# Substitutions in a nanobody against UPF0234 protein IMW88_02080

The target is the bacterial UPF0234 protein IMW88_02080.

Target sequence: MPSFDIVSRADLQLIDNAVNITRKEIANRFDFKDVPVELDLRKKEHLLVITTESEMKLNQIIDVLLSRTMRQGVDVKMYDLSKPVEPTGKLIRKTIPIRNGLSQEEAKKLVKYIKELGLKVQASVMDDMVRVSGKKIDDLQTVIQHCKKAPFDFALQFVNMKS

Starting nanobody, numbered sequentially along the chain: DVQLVESGGGSVQAGGSLRLSCAASGKTSNIQRVGWFRQAPGKEREGVAAGYVGIDLTYYADSVKGRFTVSLDNAENTVYLQMNSLKPEDTALYYCAATRFIGRNALSPEAYDYWGQGTQVTVSS

Structure prediction before any mutation:
């Protein structure tokens, strides 16, 4: 039976590329001369930790990071930017979780959305992803197109298409 | 081709509140970031606040942090600036701005492609 999977997981190598390019671009900016900047990609923990001297500088670093992440083909919603900035000595720190799978709540929301499309497909939560199956590949493609346009606050990738 | 129209300006006493609105029309689908700027007489235009479309991320100038809040209503193509605890030094012409391109300072006027005409805010002591 035709099927595909919906995941929320970025290739950490592509994120690492974006982080490295961001470090290089920031280091070459005149307004960052003598400004402490650290971007620490903790791949095992799926965290990006940015340390710098002020929120103004932090905002500039994040803006570049978002731009470079998009150029790697990664949806910037893979970053959870909701955590507040925290002081750390005379510096500030932003901890940015990187999405690694769908949460239970996100998966349920996605299944509900797909069911409400009224297509002859089945959607089920499979651990940290959603599997969609149906008799017609055209129906599966329609699900993908609707999900791409949906106003979710989490990133989606569509993988493992099987005929 | 994006058009921005600000509203909600006016006069208020120090400590008061105002809410500015910015209605966006035209080809808005590629807008990535919106910003609020202000210009007082004899001063350069300065960034006040910025918000990103589709992302829970906002930035504020130090002078307004904790007092001003930017929010976006994508369904109405409208951006708001809630201004609380207003001070006489907040008196300025306030502009809404938008851009399709990020990767530059979100509070820098040079980073924005589209601008409104401005709405006056006057805070009396």
């Amino acid at each position: 039976m035709p099927s595909f999977d919906i995941v929320s997981r970025a290739d950490l190598q592509l994120i690492d590329n974006a982080v490295n390019i961001t470090r290089k671009e920031i280091a070459n900016r005149f307004d960052f001369k003598d400004v402490p900047v650290e971007l620490d990609l903790r791949k095992k923990e799926h965290l990006l930790v940015i340390t710098t001297e002020s929120e103004m500088k932090l905002n500039q670093i994040i803006d570049v990071l978002l731009s470079r992440t998009m150029r790697q083909g990664v949806d910037v919603k893979m970053y959870d930017l909701s955590k507040p900035v925290e002081p750390t000595g005379k510096l500030i720190r932003k901890t940015i979780p990187i999405r690694n799978g769908l949460s239970q709540e996100e998966a349920k929301k996605l299944v509900k959305y797909i069911k409400e499309l009224g297509l002859k497909v089945q959607a089920s939560v499979m651990d940290d992803m959603v599997r969609v199956s149906g008799k017609k590949i055209d129906d599966l493609q329609t699900v993908i197109q609707h999900c791409k346009k949906a106003p979710f606050d989490f990133a989606l990738q569509f993988v493992n298409m099987k005929s | 081709d994006v058009q921005l129209v600000e509203s909600g300006g006016g006069s208020v006493q120090a400590g008061g509140s105002l809410r500015l609105s910015c209605a966006a029309s035209g080809k808005t689908s590629n807008i990535q970031r919106v910003g609020w700027f202000r210009q007082a007489p004899g001063k350069e235009r300065e960034g006040v606040a910025a918000g990103y479309v589709g992302i829970d991320l906002t930035y504020y100038a130090d002078s307004v942090k904790g007092r001003f809040t930017v929010s976006l209503d994508n369904a109405e193509n409208t951006v708001y600036l809630q201004m609380n605890s207003l001070k006489p030094e907040d008196t300025a012409l306030y502009y809404c701005a938008a851009t399709r391109f990020i990767g530059r300072n979100a509070l820098s006027p040079e980073a924005y492609d589209y601008w409104g005409q401005g709405t006056q805010v006057t805070v009396s002591s």

All structures and binding outcomes here are computed, and none has experimental support.

## Trial 1: Tyr52→Ile

In the binder's CDR2, Tyr52 hydrogen-bonds to target Asp63 and packs against it and Leu66. How does Tyr52→Ile affect the bound state relative to the reference, the best design so far?

The modelled complex is greatly destabilised, and no reliable pose emerges. Isoleucine cannot form the side-chain hydrogen bond, which probably matters here.

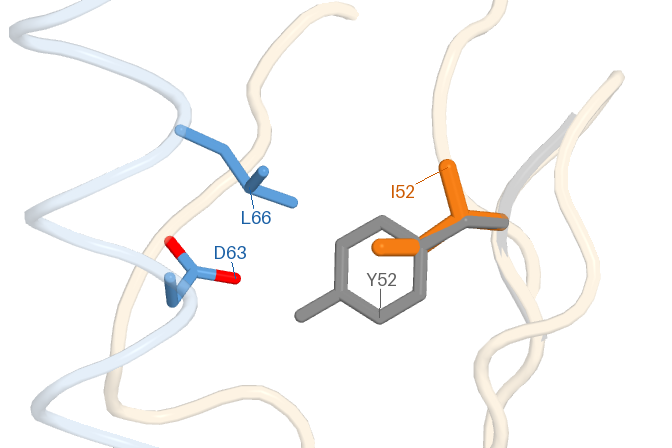
Tyr52→Ile overlaid on the earlier pose near target Asp63 and Leu66, with the old side chain gray, the new one orange and target residues blue. In every panel, a dashed line is a polar contact in that particular model; some don't hold up in repeat predictions, and the text doesn't count them.

## Trial 2: Arg33→Tyr

Binder Arg33, in CDR1, forms a salt bridge with target Asp63. What does Arg33→Tyr do to affinity?

Predicted affinity falls sharply, and the pose becomes uncertain. Neutral tyrosine presumably cannot replace a positive partner for the carboxylate.

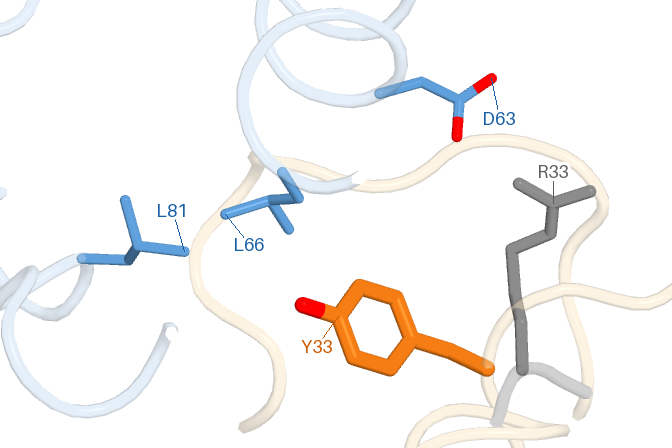
Arg33→Tyr with target Asp63, Leu66 and Leu81.

## Trial 3: Tyr59→Arg

Binder Tyr59, in CDR2, rests against target Asn59 and hydrogen-bonds to its backbone. How is binding affected by Tyr59→Arg?

Negatively, by prediction, with no dependable pose. A flexible, charged side chain may pack poorly on this helical surface.

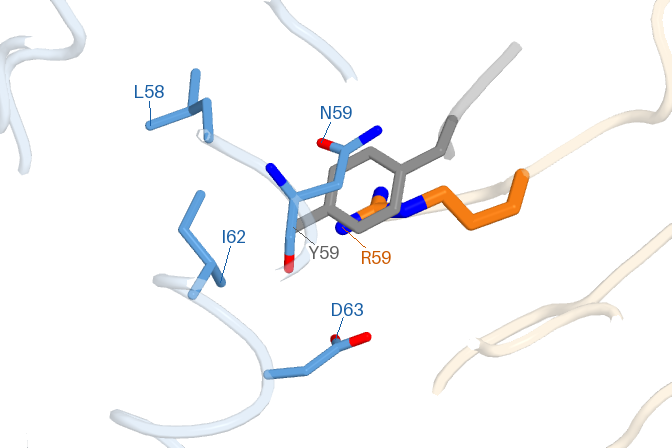
Tyr59→Arg with target Leu58, Asn59, Ile62 and Asp63.

## Trial 4: Tyr52→His + Arg104→Lys

Binder Tyr52 contacts target Asp63 and Leu66, while CDR3 Arg104 makes a backbone hydrogen bond to Asp63. Is Tyr52→His + Arg104→Lys a worse binder than the reference?

No, it is predicted to bind better and becomes the reference. His52 keeps the hydrogen bond to Asp63 but sheds the packing, and Lys104 only grazes target Arg29, Gln60 and Asp63. Hydrogen bonding at 52 thus seems more important than bulk, though neither substitution can be credited separately.

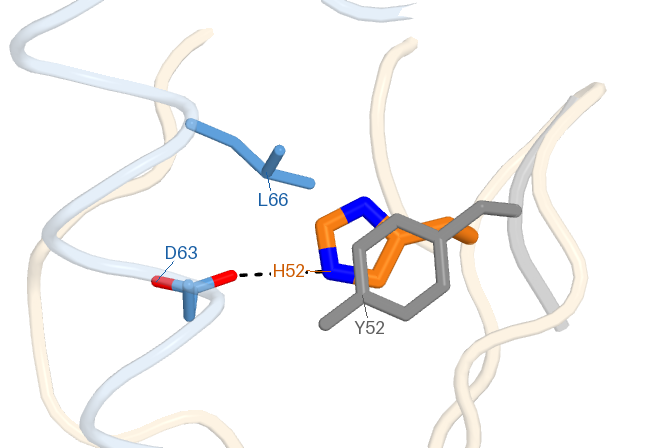
Tyr52→His with target Asp63 and Leu66.

## Trial 5: Ala106→Trp

Binder Ala106, in CDR3, makes a backbone hydrogen bond to target Gln60. Would one anticipate weaker binding with Ala106→Trp?

Yes, much weaker binding is predicted, without a trustworthy pose. The large indole may keep the loop's backbone from approaching the helix.

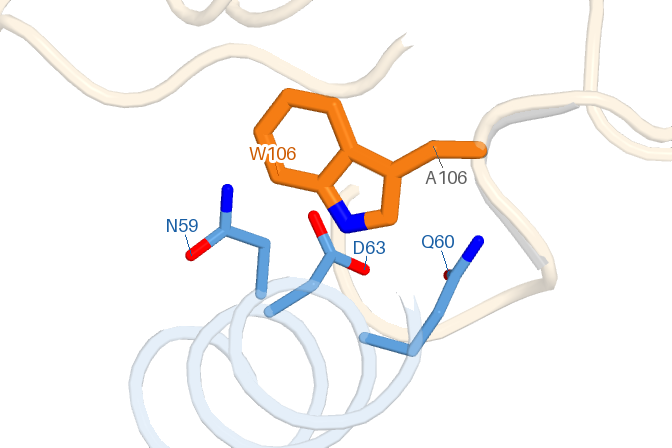
Ala106→Trp overlaid on the earlier pose near target Asn59, Gln60 and Asp63.

## Trial 6: Tyr59→Leu

Binder Tyr59 now packs against target Asn59, Gln60 and Asp63, hydrogen-bonding to Asp63 and the Asn59 backbone. Is Tyr59→Leu deleterious to binding?

No, it is predicted to be advantageous and is carried forward. Leu59 packs on Asn59 and Gln60 without either hydrogen bond. Binder Gln32 gains contact with target Met70, and binder Leu57 with Asp63, while binder Gly103 loses its backbone bond to target Arg29. A compact nonpolar side chain may let the loops settle better.

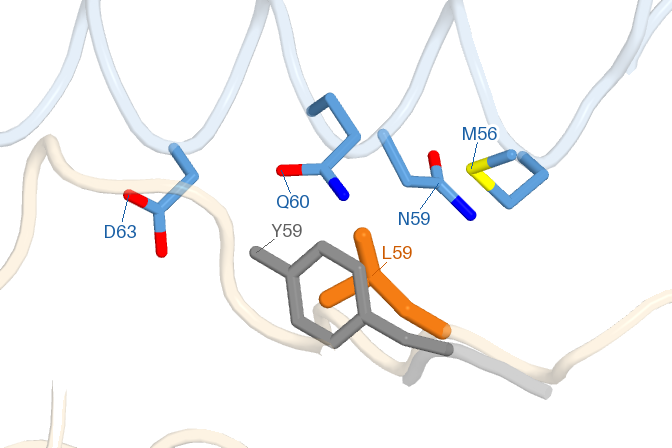
Tyr59→Leu with target Met56, Asn59, Gln60 and Asp63.

## Trial 7: Ala106→Trp

With Leu59 in place, binder Ala106 still bonds through its backbone to target Gln60. What impact does Ala106→Trp have on this bound state?

It is strongly destabilised in the prediction, and the pose is again unresolved. Leu59 apparently does nothing to make room for the indole.

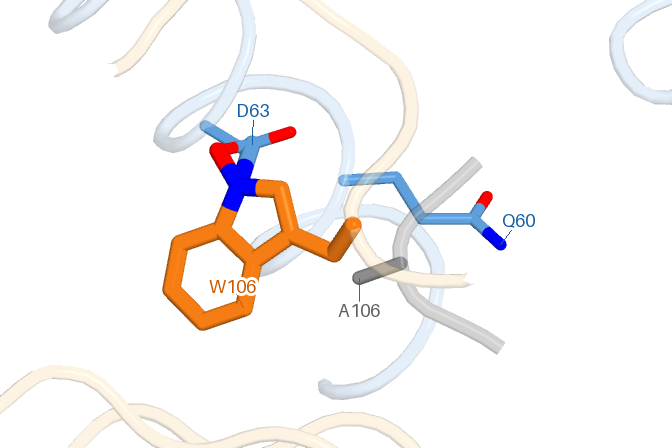
Ala106→Trp with target Gln60 and Asp63.

## Trial 8: Leu59→Gln

Binder Leu59 lies against target Asn59 and Gln60. What happens to affinity with Leu59→Gln?

Computed affinity drops steeply, with no convincing pose. Alongside the arginine result, this suggests that position 59 needs nonpolar packing surface, even though its target neighbours are polar.

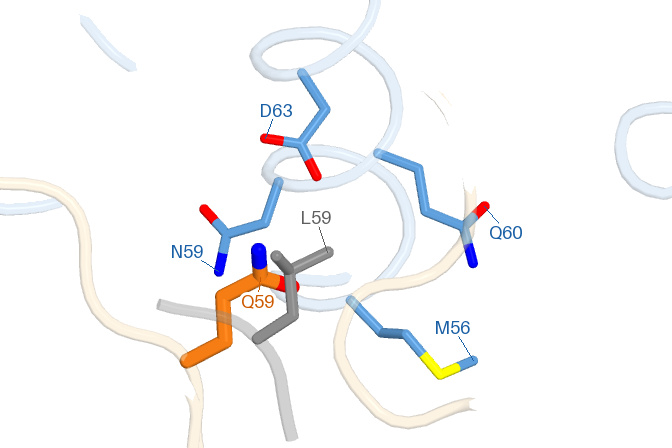
Leu59→Gln with target Met56, Asn59, Gln60 and Asp63.

## Trial 9: Leu57→Ile

In CDR2, binder Leu57 packs against target Asn59, Ile62 and Asp63. How does binding respond to Leu57→Ile?

Very negatively in the model, which finds no secure pose. The isomers are similarly hydrophobic, so shape is the likely cause: isoleucine branches closer to the backbone.

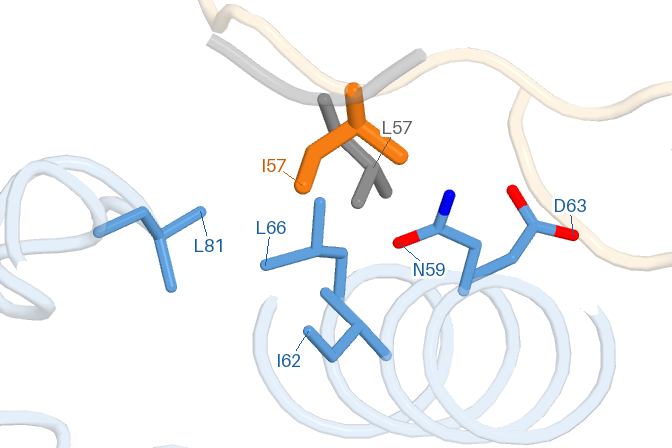
Leu57→Ile with target Asn59, Ile62, Asp63, Leu66 and Leu81.

## Trial 10: Ile102→Arg

Binder Ile102, in CDR3, covers target Leu66, Ser67 and Met70 and makes a backbone hydrogen bond to Ser67. Does Ile102→Arg bind worse than the reference?

Yes, far worse by prediction, and its placement is uncertain. A charged group probably suits this largely hydrophobic patch poorly.

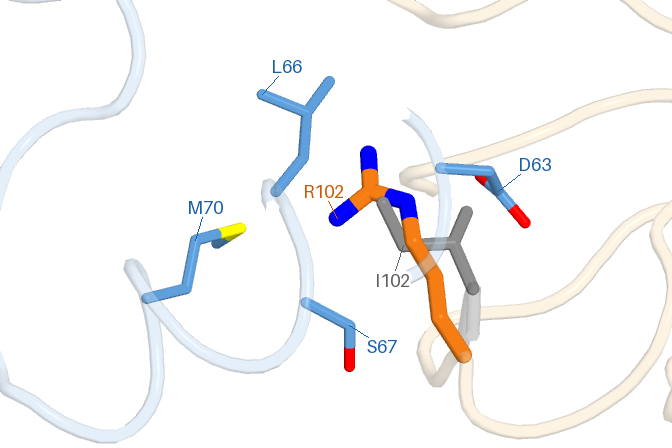
Ile102→Arg with target Asp63, Leu66, Ser67 and Met70.

## Trial 11: Gly103→Ile + Ala106→Val

In CDR3, binder Gly103 and Ala106 make backbone hydrogen bonds to target Asp63 and Gln60, respectively. Should Gly103→Ile + Ala106→Val be expected to bind less well?

Yes, far weaker binding is expected, and no reliable pose is found. Branched side chains may crowd the helix or distort the loop, but either substitution could be responsible.

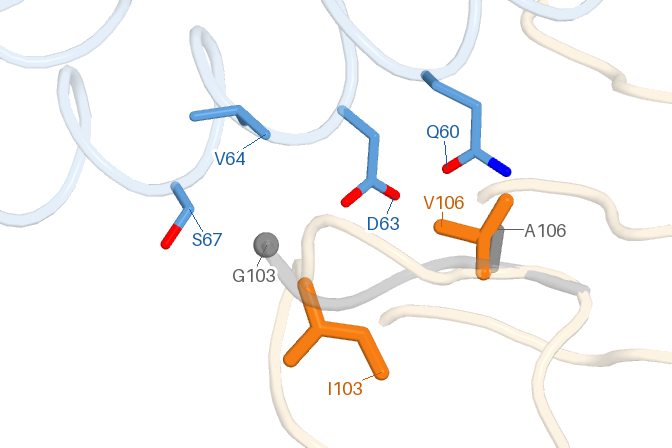
Gly103→Ile + Ala106→Val overlaid on the earlier pose near target Gln60, Asp63, Val64 and Ser67.

## Trial 12: Gly54→Asp

Binder Gly54, in CDR2, only brushes target Lys77. Is Gly54→Asp harmful to binding?

Yes, it is predicted to be severely deleterious. Asp54 likewise just brushes Lys77 and forms no salt bridge. The contacts do not explain the loss, though the loop may need glycine's backbone freedom.

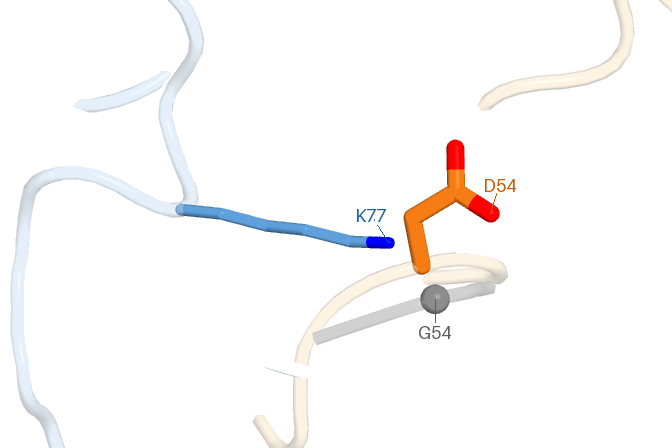
Gly54→Asp with target Lys77.

## Trial 13: Leu107→Phe

Binder Leu107, in CDR3, packs against target Met56. How would you characterise the impact of Leu107→Phe on the bound state?

The computed bound state is stabilised, and this variant becomes the reference. Phe107 keeps the same partner. Aromatic rings often pack favourably against methionine, so a better fit at this contact is plausible.

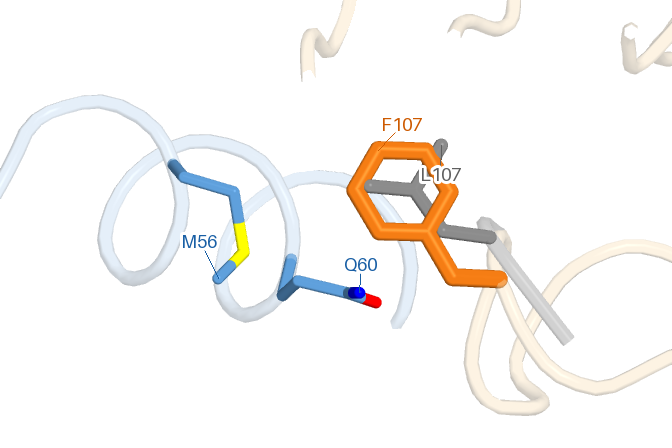
Leu107→Phe with target Met56 and Gln60.

## Trial 14: Asn30→Ser + Ala106→Trp

Binder Asn30, in CDR1, has no lasting target contact, while Ala106 retains its backbone bond to target Gln60. What does Asn30→Ser + Ala106→Trp do to affinity?

It greatly reduces predicted affinity. Ser30 makes no steady contact either, and Trp106 merely skims Gln60 and Asp63. Binder Lys65, in the framework, loses its salt bridge to target Glu55, while binder Gly103 and Asn105 lose hydrogen bonds to target Asp63 and Asp31. New contacts, including an Asn105 bond to target Arg29, apparently do not compensate. Tryptophan is the likelier cause, given its earlier results.

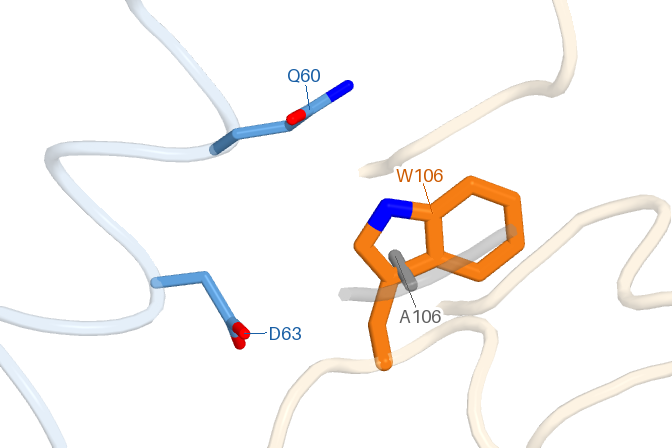
Ala106→Trp with target Gln60 and Asp63.

## Trial 15: Gln32→Asp + Ala106→Trp

Binder Gln32, in CDR1, packs against target Met70, and Ala106 bonds to target Gln60. How is binding affected by Gln32→Asp + Ala106→Trp?

Predicted binding suffers badly. Asp32 still contacts Met70, but Trp106 scarcely meets Gln60 and Asp63. The pose shifts, and binder Lys65, Gly103 and Asn105 lose the same bonds as before. Aspartate's own contribution cannot be separated from tryptophan's.

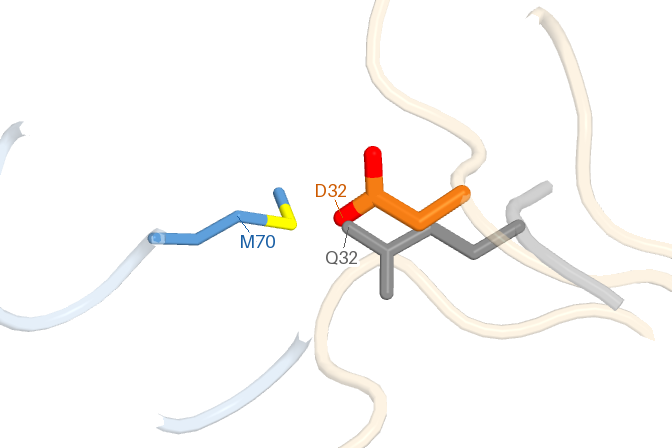
Gln32→Asp with target Met70.

## Trial 16: Asp56→Asn + Ala106→Trp

Binder Asp56, in CDR2, grazes target Leu81, while Ala106 holds target Gln60 through its backbone. Is Asp56→Asn + Ala106→Trp worse at binding than the reference?

Yes, the model makes it far worse. Asn56 still grazes Leu81, and binder Ile55 gains packing there. Trp106 has only faint contact with Gln60 and Asp63, so the missing backbone bond is a likely contributor.

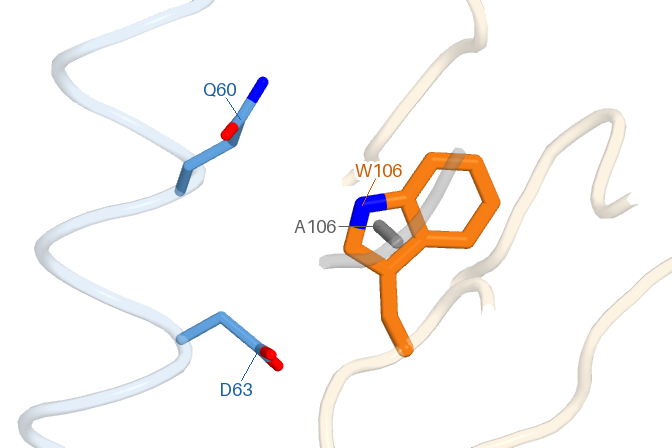
Ala106→Trp with target Gln60 and Asp63.

## Trial 17: Asp56→Asn

Binder Asp56 has only its slight contact with target Leu81. Would one anticipate weaker binding from Asp56→Asn alone?

No, comparable binding is predicted, and the reference keeps Asp56. Asn56 is just as peripheral, so the charge seems unimportant. This points to tryptophan as the cause of the previous loss.

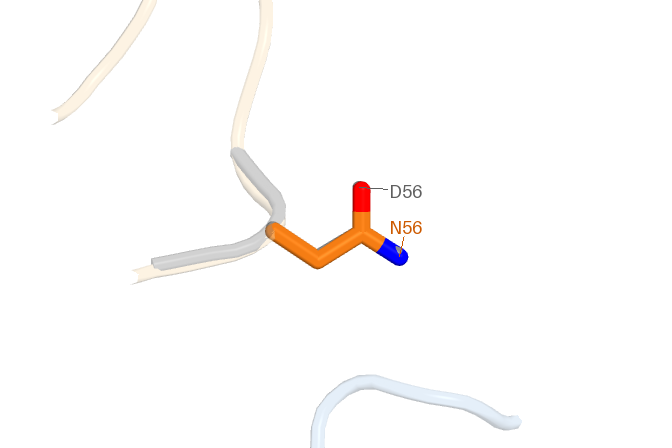
Asp56→Asn, with no target residue close enough to be drawn.

## Trial 18: Ala106→Trp

In the reference carrying Phe107, binder Ala106 bonds through its backbone to target Gln60. Is Ala106→Trp alone deleterious here?

Yes, strongly so in the prediction. Trp106 only skims Gln60 and Asp63, and the bonds from binder Lys65, Gly103 and Asn105 to target Glu55, Asp63 and Asp31 disappear. Binder Leu59 and Asp62 gain packing on target Asp63 and Met56, respectively. Tryptophan alone is enough for a large loss, probably by displacing CDR3.

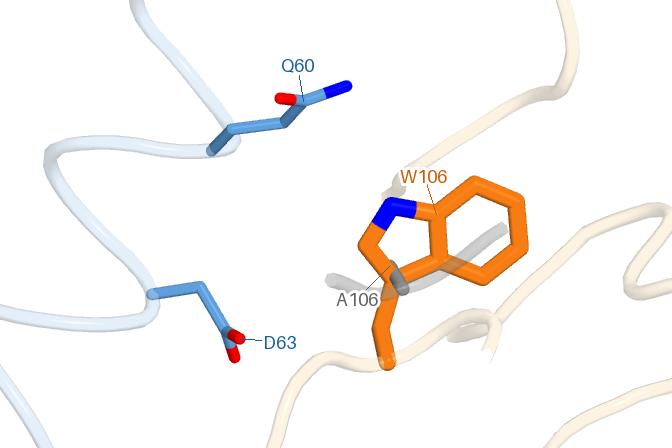
Ala106→Trp with target Gln60 and Asp63.

## The resulting design

The best design carries Tyr52→His + Tyr59→Leu + Arg104→Lys + Leu107→Phe. It is predicted to bind far better than the start, with a confidently modelled interface.

Final sequence: DVQLVESGGGSVQAGGSLRLSCAASGKTSNIQRVGWFRQAPGKEREGVAAGHVGIDLTLYADSVKGRFTVSLDNAENTVYLQMNSLKPEDTALYYCAATRFIGKNAFSPEAYDYWGQGTQVTVSS

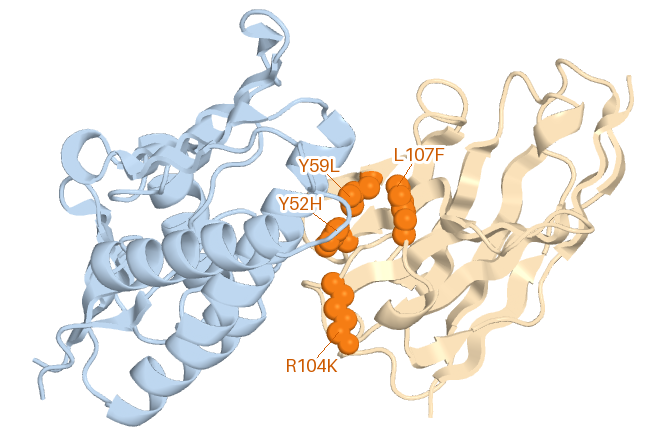
The final complex, with the target pale blue, the binder pale orange and side chains that differ from the start as orange spheres.

## What this target wants

The predictions favour a binder centred on target Asp63, met by positively charged Arg33, a hydrogen-bonding side chain such as His52, and the Gly103 backbone. Further polar links join binder Lys65 to target Glu55, the Thr58 backbone to target Asn59, and Asn105 to target Asp31 and Gln60.

Around these, they favour well-shaped nonpolar side chains: binder Leu57 and Leu59 along the helix from target Asn59 to Asp63, Ile102 on target Leu66 and Ser67, and Phe107 on target Met56. Binder Ile55 and Gln32 add packing on target Leu66 and Val76, and on Met70, respectively.

They also favour keeping binder Ala106 small, with its backbone bonded to target Gln60, and retaining Gly54. Binder position 56 tolerates aspartate or asparagine. The choices to avoid are tryptophan at 106, branched residues at 103 and 106 together, arginine or glutamine at 59, arginine at 102, isoleucine at 52 or 57, aspartate at 54, and loss of the positive charge at 33.